Designing a nanobody against a Streptomyces winged helix-turn-helix protein

The target is a winged helix-turn-helix domain-containing protein from Streptomyces, or possibly one domain of it.

Target sequence: MSSYPLVGDGIDPVVLSRTLSLPHPQMRVVAFYLTARKDPEFDYGVVMTGQEIAEAIDMNRTTFSKQLPVLTKAGWLRVAQRHGNVTYYGLGPVAEPERSNVVPLRRTA

The binder is a 126-residue nanobody, starting from this sequence: EVQLVESGGGVVQPGGSLRLSCAASGFTLGYYIMYWYRQAAGIERELIASIFLPVLIKYVDSVKGRFTISRDNSENTMYLQMNSLRAEDTGLYYCARPKSVRGALFLAGPSEMDYWGQGTLVTVSS

Modelled complex:
């Protein structure tokens, strides 16, 4: 199960360090997804519209939308579920802590 | 052990400024979303601001433009700069750490917190 904040009380230090290296628009989007509620019924995606997320992080809607494919290609996000024209995203492998004693079922290299 | 210690409260005239500090020990403050709450007499604690990373800071509407949240990771301390203070800002100010960083960034309620400081009193009076 790849989910969300995978380190008990706080953000995993490795994930935090990776996040801090991002350009500020990408860092803001990733910071949102690191802390947002993930819905197990939507494959641990964040069930919010792009408009709602953009407003929550004080980002122009178009600027926000431009980050999604870039962050997905880079492994920060993943497509969790699609419903018609709406895509829900969850955390990708770059945003998850290393778990050397656990092998994720859906892990891809 | 986890502790949060607020300081910097005091008595100030309307329009004045105060800077509050929240010193954290027993955990790394930078790994969490951190929150400022305040409580006026006879009212439940109210969320006023949150910070996660330098790029994600949220304020409630009543303090936007007047209050600035920040933190210094080298001192493991969070700050609240309060400017243009008003009588309705009077209250006990708390910093809080959530049980988990899971959930909506700004919408955490008091029941989602596992550690609170003792509070620091801010009185705005003429």
């Amino acid at each position: 199960m790849s989910s969300y904040p995978l380190v008990g009380d706080g953000i995993d230090p490795v994930v935090l360090s990776r996040t801090l290296s991002l350009p500020h628009p990408q860092m803001r989007v990733v910071a949102f997804y690191l802390t947002a509620r993930k819905d197990p019924e939507f494959d641990y995606g964040v069930v919010m519209t792009g408009q709602e997320i953009a407003e929550a992080i004080d980002m122009n809607r178009t600027t926000f939308s431009k980050q999604l494919p870039v962050l997905t290609k880079a492994g920060w996000l993943r497509v969790a579920q699609r419903h018609g024209n709406v895509t829900y995203y969850g955390l990708g492998p770059v945003a998850e802590p290393e778990r050397s004693n656990v092998v994720p079922l859906r892990r891809t290299a | 052990e986890v502790q949060l210690v607020e300081s910097g409260g005091g008595v100030v005239q309307p329009g004045g400024s105060l800077r509050l500090s929240c010193a954290a020990s027993g955990f790394t403050l930078g790994y969490y979303i951190m929150y400022w709450y305040r409580q006026a007499a006879g009212i439940e604690r109210e969320l006023i601001a949150s910070i996660f990373l330098p790029v994600l800071i949220k304020y409630v509407d009543s303090v936007k433009g007047r209050f600035t949240i920040s933190r210094d990771n080298s001192e493991n301390t969070m700050y609240l700069q309060m400017n243009s203070l008003r009588a309705e800002d009077t209250g006990l100010y708390y910093c809080a750490r959530p049980k988990s960083v899971r959930g909506a960034l700004f919408l955490a309620g008091p029941s989602e917190m596992d550690y609170w400081g003792q509070g620091t009193l801010v009185t705005v009076s003429s």

The site combines a target loop, Asp9 to Ile11, with a largely nonpolar helical surface that includes Leu16, Met27, Ala31, Phe32, Thr35 and Ile57. The nanobody meets it with three binding loops, CDR1, CDR2 and CDR3. Numbering is sequential along each chain and follows no antibody scheme.

All structures and outcomes here are computed rather than measured, so real binding may differ. Each round makes its replacements in the baseline, the best design so far.

Round 1. Does F106P, in CDR3, weaken binding? Prediction: no, it strengthens it. The binder's Phe106 has no steady partner, whereas proline rests against target Phe32. Proline restricts the backbone, which may hold the loop in a suitable shape. Elsewhere, binder Tyr32 gains a hydrogen bond to the backbone of target Gly10, while binder Ile33 leaves target Thr35. F106P joins the baseline.

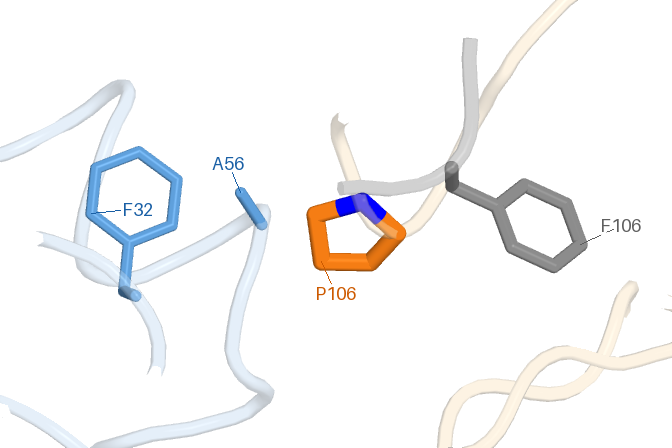
F106P beside target Phe32 and Ala56, with the old side chain gray, the new one orange and target residues blue. Here and below, any dashes link polar atoms that lie close in one sampled model; some don't hold up in repeat predictions, and the text doesn't count them.

Round 2. Would ordering Y31I with V55W give us a better binder? Prediction: no, a far worse one. In the baseline, Tyr31 of CDR1 lies against target Gly10, Pro13 and Leu16, and Val55 of CDR2 nestles among target His24, Met27 and Arg28. The variant cannot be placed reliably on the target. Losing the ring at 31 or adding bulk at 55 could be responsible.

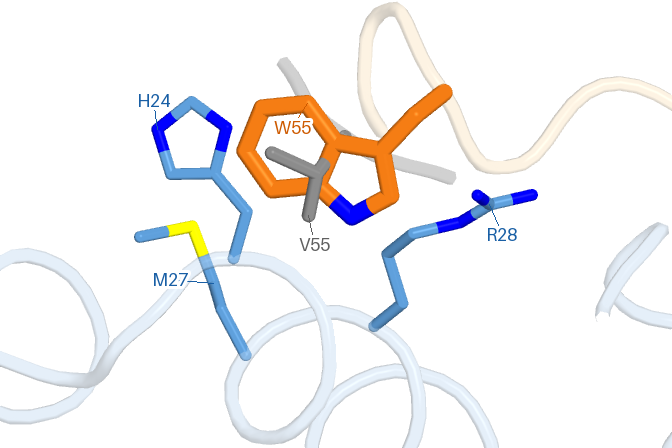
V55W with target His24, Met27 and Arg28.

Round 3. What does V55F alone do to binding? Prediction: it greatly impairs it. Again no dependable binding arrangement emerges, and this time one replacement suffices. Phenylalanine is hydrophobic like valine, so the likely trouble is size: the space by target His24, Met27 and Arg28 seems too tight for an aromatic ring.

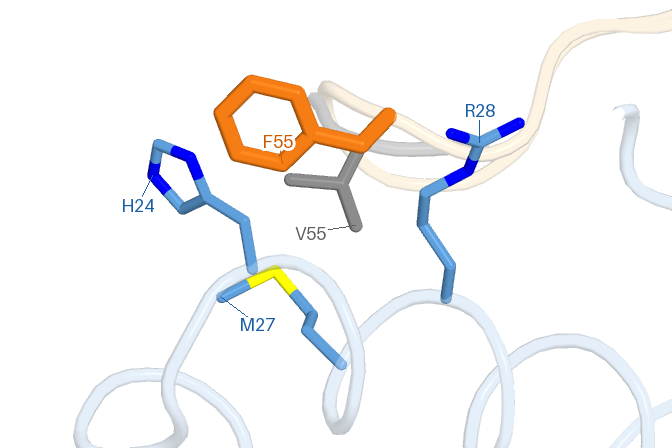
V55F with target His24, Met27 and Arg28.

Round 4. How do Y32M and K58L affect the thermodynamic favorability of binding? Prediction: it falls sharply. Binder Tyr32 lies along target Asp9 and Gly10, but methionine only grazes target Pro5 and Leu6. Binder Lys58 forms a salt bridge with target Asp58, which uncharged leucine trades for contact with target Ile57. The whole nanobody shifts, and its Tyr31 loses a backbone hydrogen bond to target Ile11. Either replacement could cause the slip.

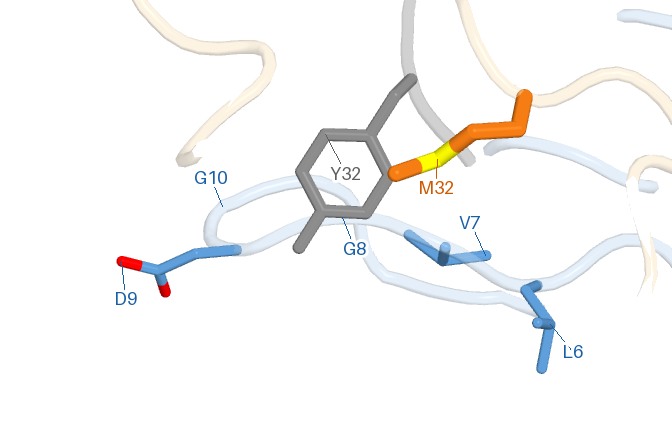
Y32M beside the target stretch from Leu6 to Gly10.

Round 5. Does Y31F with A104N help, hurt or make no difference? Prediction: it hurts. The binder's Phe31 preserves the tyrosine's contacts, including the backbone hydrogen bond to target Ile11. In CDR3, Ala104 hydrogen-bonds through its backbone to target Thr35, whereas asparagine hardly reaches that residue. This points toward position 104, although the pair does not isolate it.

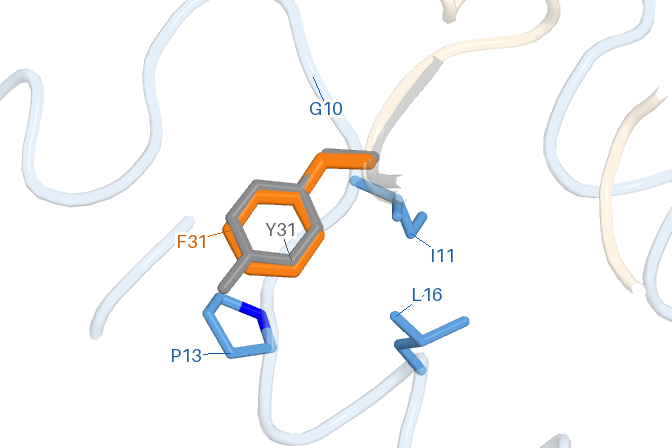
Y31F among target Gly10, Ile11, Pro13 and Leu16.

Round 6. Would the S100G variant bind better or worse than the baseline? Prediction: neither, about the same. Ser100 in CDR3 only brushes target Leu6 and Asp9, and glycine makes no lasting contact, so there is apparently little to lose. The baseline keeps serine.

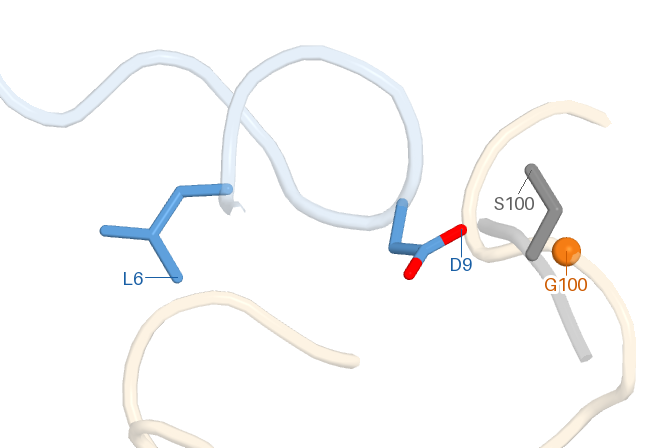
S100G near target Leu6 and Asp9.

Round 7. Does L53I with V101L weaken binding? Prediction: yes, it does. Ile53 in CDR2 retains target Leu16 and Ala31 and adds Met27. Leu101 in CDR3 exchanges target Ile11 for Leu6 and loses valine's backbone hydrogen bond to Asp9. Leucine branches farther from the backbone than valine and may fit this target loop less well, though Ile53 could share the blame.

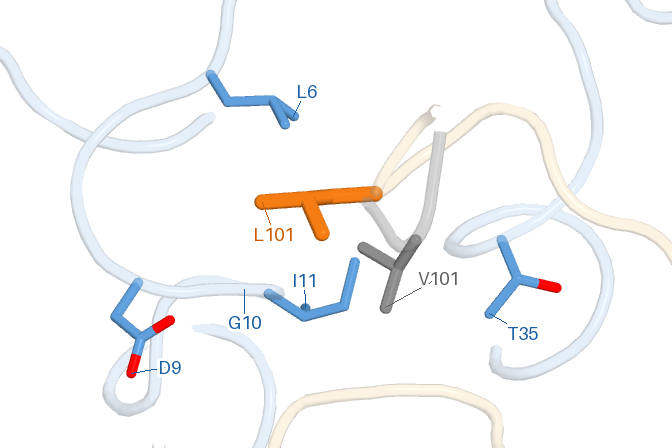
V101L with target Leu6, Asp9, Gly10, Ile11 and Thr35.

Round 8. Would ordering I57T with G103V get us a better binder? Prediction: no, a worse one. Binder position 57 stays at the fringe with either side chain. Gly103 in CDR3, however, shares a backbone hydrogen bond with target Thr35, and valine loses it. Glycine may permit a bend or close approach that a side chain obstructs, but both replacements remain suspects.

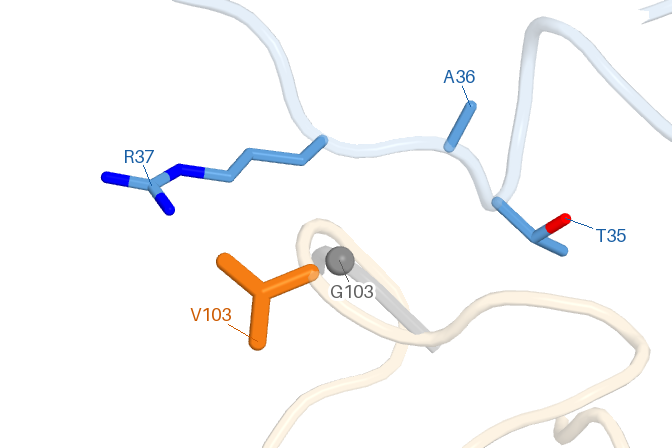
G103V beside target Thr35, Ala36 and Arg37.

Round 9. What do S100T and V101I together do to binding? Prediction: they enhance it. Where serine scarcely meets target Asp9, binder Thr100 presses against it and hydrogen-bonds to its backbone. Binder Ile101 keeps valine's hold on target Asp9, Gly10 and Ile11 and extends to Thr35. Each adds one carbon, plausibly filling spare room, and neither can take sole credit. Both join the baseline.

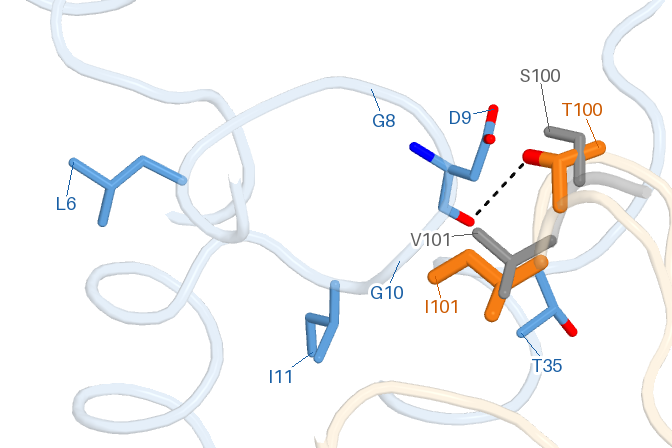
V101I and S100T with target Asp9, Gly10, Ile11 and Thr35.

Round 10. How does the favorability of binding respond to T100S with I101N? Prediction: it goes down. Returning to serine gives up the hydrogen bond from binder position 100 to target Asp9. Of the isoleucine's target partners, Asn101 keeps only Ile11. Both replacements appear to loosen CDR3's grip on the target loop.

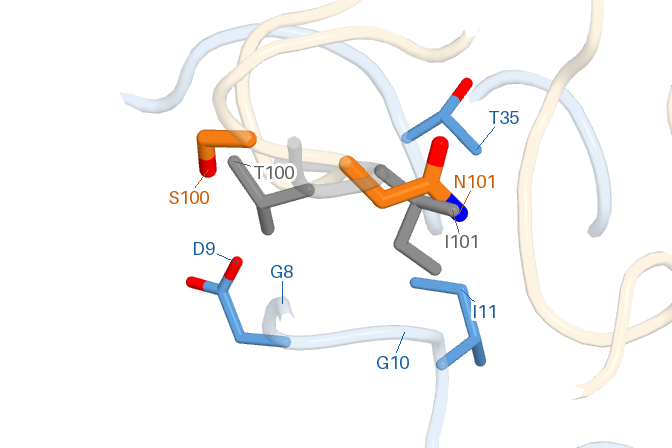
I101N and T100S with target Gly8 to Ile11 and Thr35.

Round 11. Is I101N by itself helpful, harmful or neutral? Prediction: very harmful. Binder Asn101 keeps the backbone hydrogen bond to target Asp9 and still touches Ile11 and Thr35, but loses Gly10. Burying a polar amide against this largely nonpolar patch is probably costly. The contacts do not explain why it fares worse alone than with T100S.

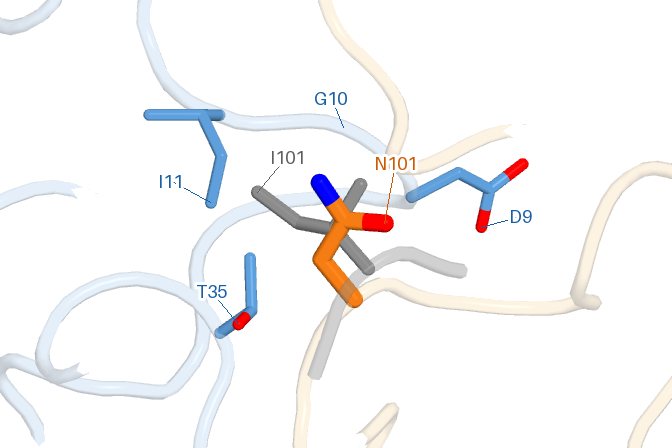
I101N with target Asp9, Gly10, Ile11 and Thr35.

Round 12. Would F52Y, in CDR2, bind better or worse than the baseline? Prediction: far worse. The binder's Phe52 sits among target Ile11, Ala31 and Thr35, and with tyrosine the modelled complex becomes uncertain. The only addition is a hydroxyl, which presumably finds too little room or no hydrogen-bond partner.

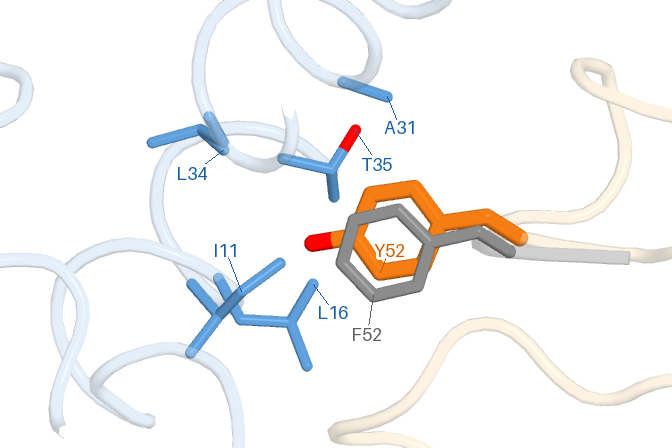
F52Y among target Ile11, Leu16, Ala31, Leu34 and Thr35.

Round 13. Does Y31N with L56W weaken binding? Prediction: yes, severely. In the baseline, Tyr31 covers target Ile11, Pro13 and Leu16, while Leu56 of CDR2 fits against target Ala31, Phe32 and Ile57. The variant has no trustworthy placement. Asparagine offers less nonpolar surface and tryptophan may crowd its neighbors, but their effects cannot be separated.

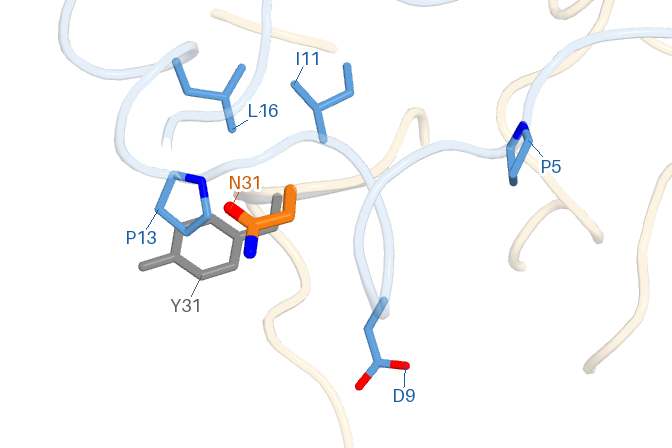
Y31N with target Pro5, Asp9, Ile11, Pro13 and Leu16.

Round 14. Would ordering K99Y with P106L improve on the binder we have? Prediction: no, it gives a worse one. Binder position 99 merely skims target Asp9 either way. Leucine at 106 loses proline's contact with target Phe32, and binder Leu105 lets go of that ring too. This fits the idea that proline shapes CDR3, without clearing K99Y.

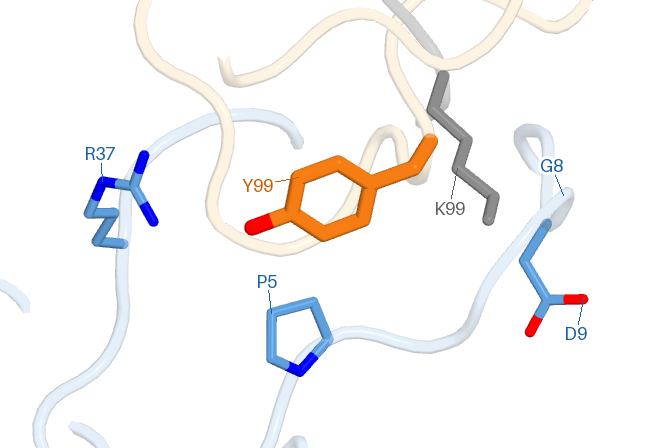
K99Y near target Pro5, Gly8, Asp9 and Arg37.

Round 15. What does G103D do to binding? Prediction: it impairs it. Binder Asp103 leans on target Arg37, but the opposite charges form no salt bridge, and glycine's backbone hydrogen bond to target Thr35 disappears. Valine loses the same bond, suggesting that this position is best left without a side chain.

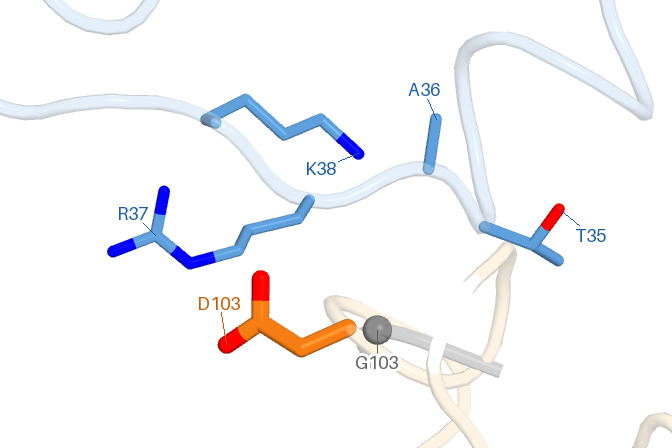
G103D beside target Thr35, Ala36, Arg37 and Lys38.

Round 16. How is the favorability of binding affected by G30E with L105F? Prediction: it goes up. Binder Leu105 rests on target Phe32 alone, whereas the broader phenylalanine also spans Thr35, Ala56 and Ile57 and gains a backbone hydrogen bond to Thr35. In CDR1, Gly30 only grazes target Ile11, while glutamate lies against target Leu16. The ring seems well suited to its nonpolar patch, but the gain belongs to the pair. Both join the baseline.

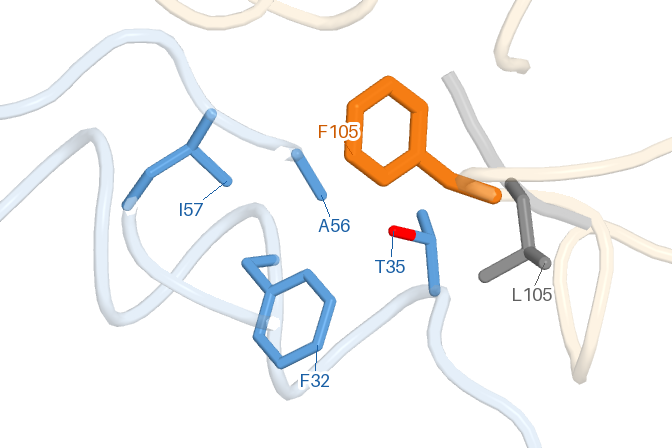
L105F with target Phe32, Thr35, Ala56 and Ile57.

Round 17. Does F52L with I101L help, hurt or change nothing? Prediction: it hurts badly. Binder Phe52 now bridges target Ile11, Ala31, Leu34 and Thr35, and the smaller leucine reaches only Ala31. Binder Leu101 keeps the backbone hydrogen bond to target Asp9 but loses Gly10. Both positions remain hydrophobic, so size and shape probably matter at one or both.

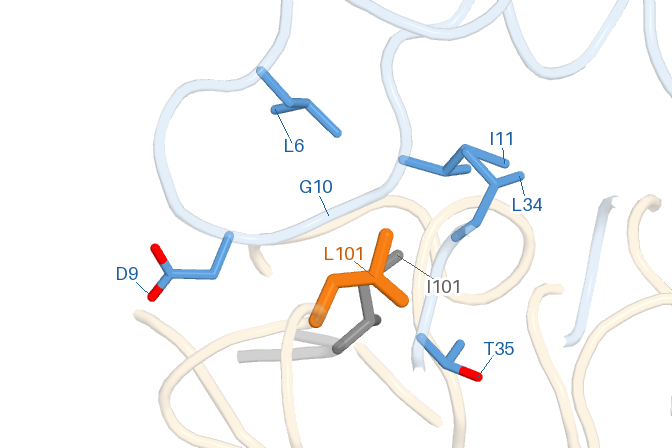
I101L with target Asp9, Gly10, Ile11, Leu34 and Thr35.

Round 18. Would E30D with L56R bind better or worse than the baseline? Prediction: much worse. Binder Glu30 touches target Leu16, and binder Leu56 touches target Ala31 and Ile57, but the variant yields no reliable complex to compare. Putting a charged arginine against nonpolar residues is a plausible cause, though the shorter aspartate may contribute.

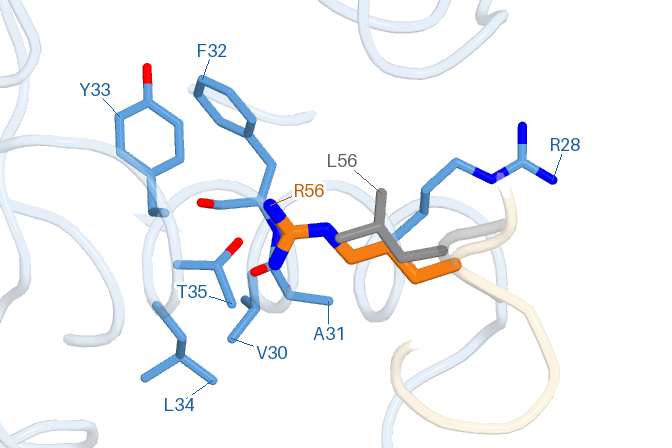
L56R laid onto the baseline's pose, with target Arg28, Ala31, Phe32 and Thr35.

The best design overall comes from round 16. It carries G30E, S100T, V101I, L105F and F106P, and is predicted to be far better than the start, with a confidently modelled interface.

Final sequence: EVQLVESGGGVVQPGGSLRLSCAASGFTLEYYIMYWYRQAAGIERELIASIFLPVLIKYVDSVKGRFTISRDNSENTMYLQMNSLRAEDTGLYYCARPKTIRGAFPLAGPSEMDYWGQGTLVTVSS

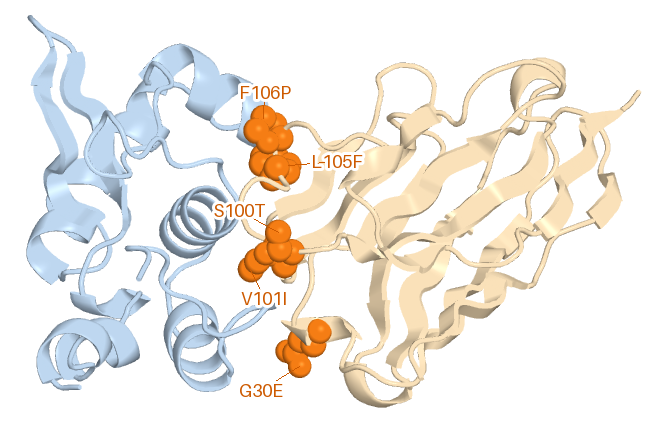
The final complex, with the target pale blue, the binder pale orange and side chains that differ from the start as orange spheres.

So what does this target want from a binder? On its helices, the predictions favor closely sized nonpolar side chains from CDR2: phenylalanine at 52, compact valine at 55 and probably leucine at 56. In CDR3 they favor proline at 106 and glycine at 103, with Gly103, Ala104 and Phe105 all making backbone hydrogen bonds to target Thr35. Along the target's Asp9 to Ile11 loop, they favor binder tyrosines at 31 and 32, and threonine at 100 with isoleucine at 101, both branched close to the backbone. Binder Glu30 and Lys58 complete the edges, although support for these, as for positions 31, 32, 56, 100, 104 and 105, comes from paired replacements.

The predictions argue against an added hydroxyl at binder position 52, an aromatic ring at 55, a polar amide at 101 and a side chain at 103. Less directly, they also discourage bulk or charge at 56 and leucine at 52, 101 or 106.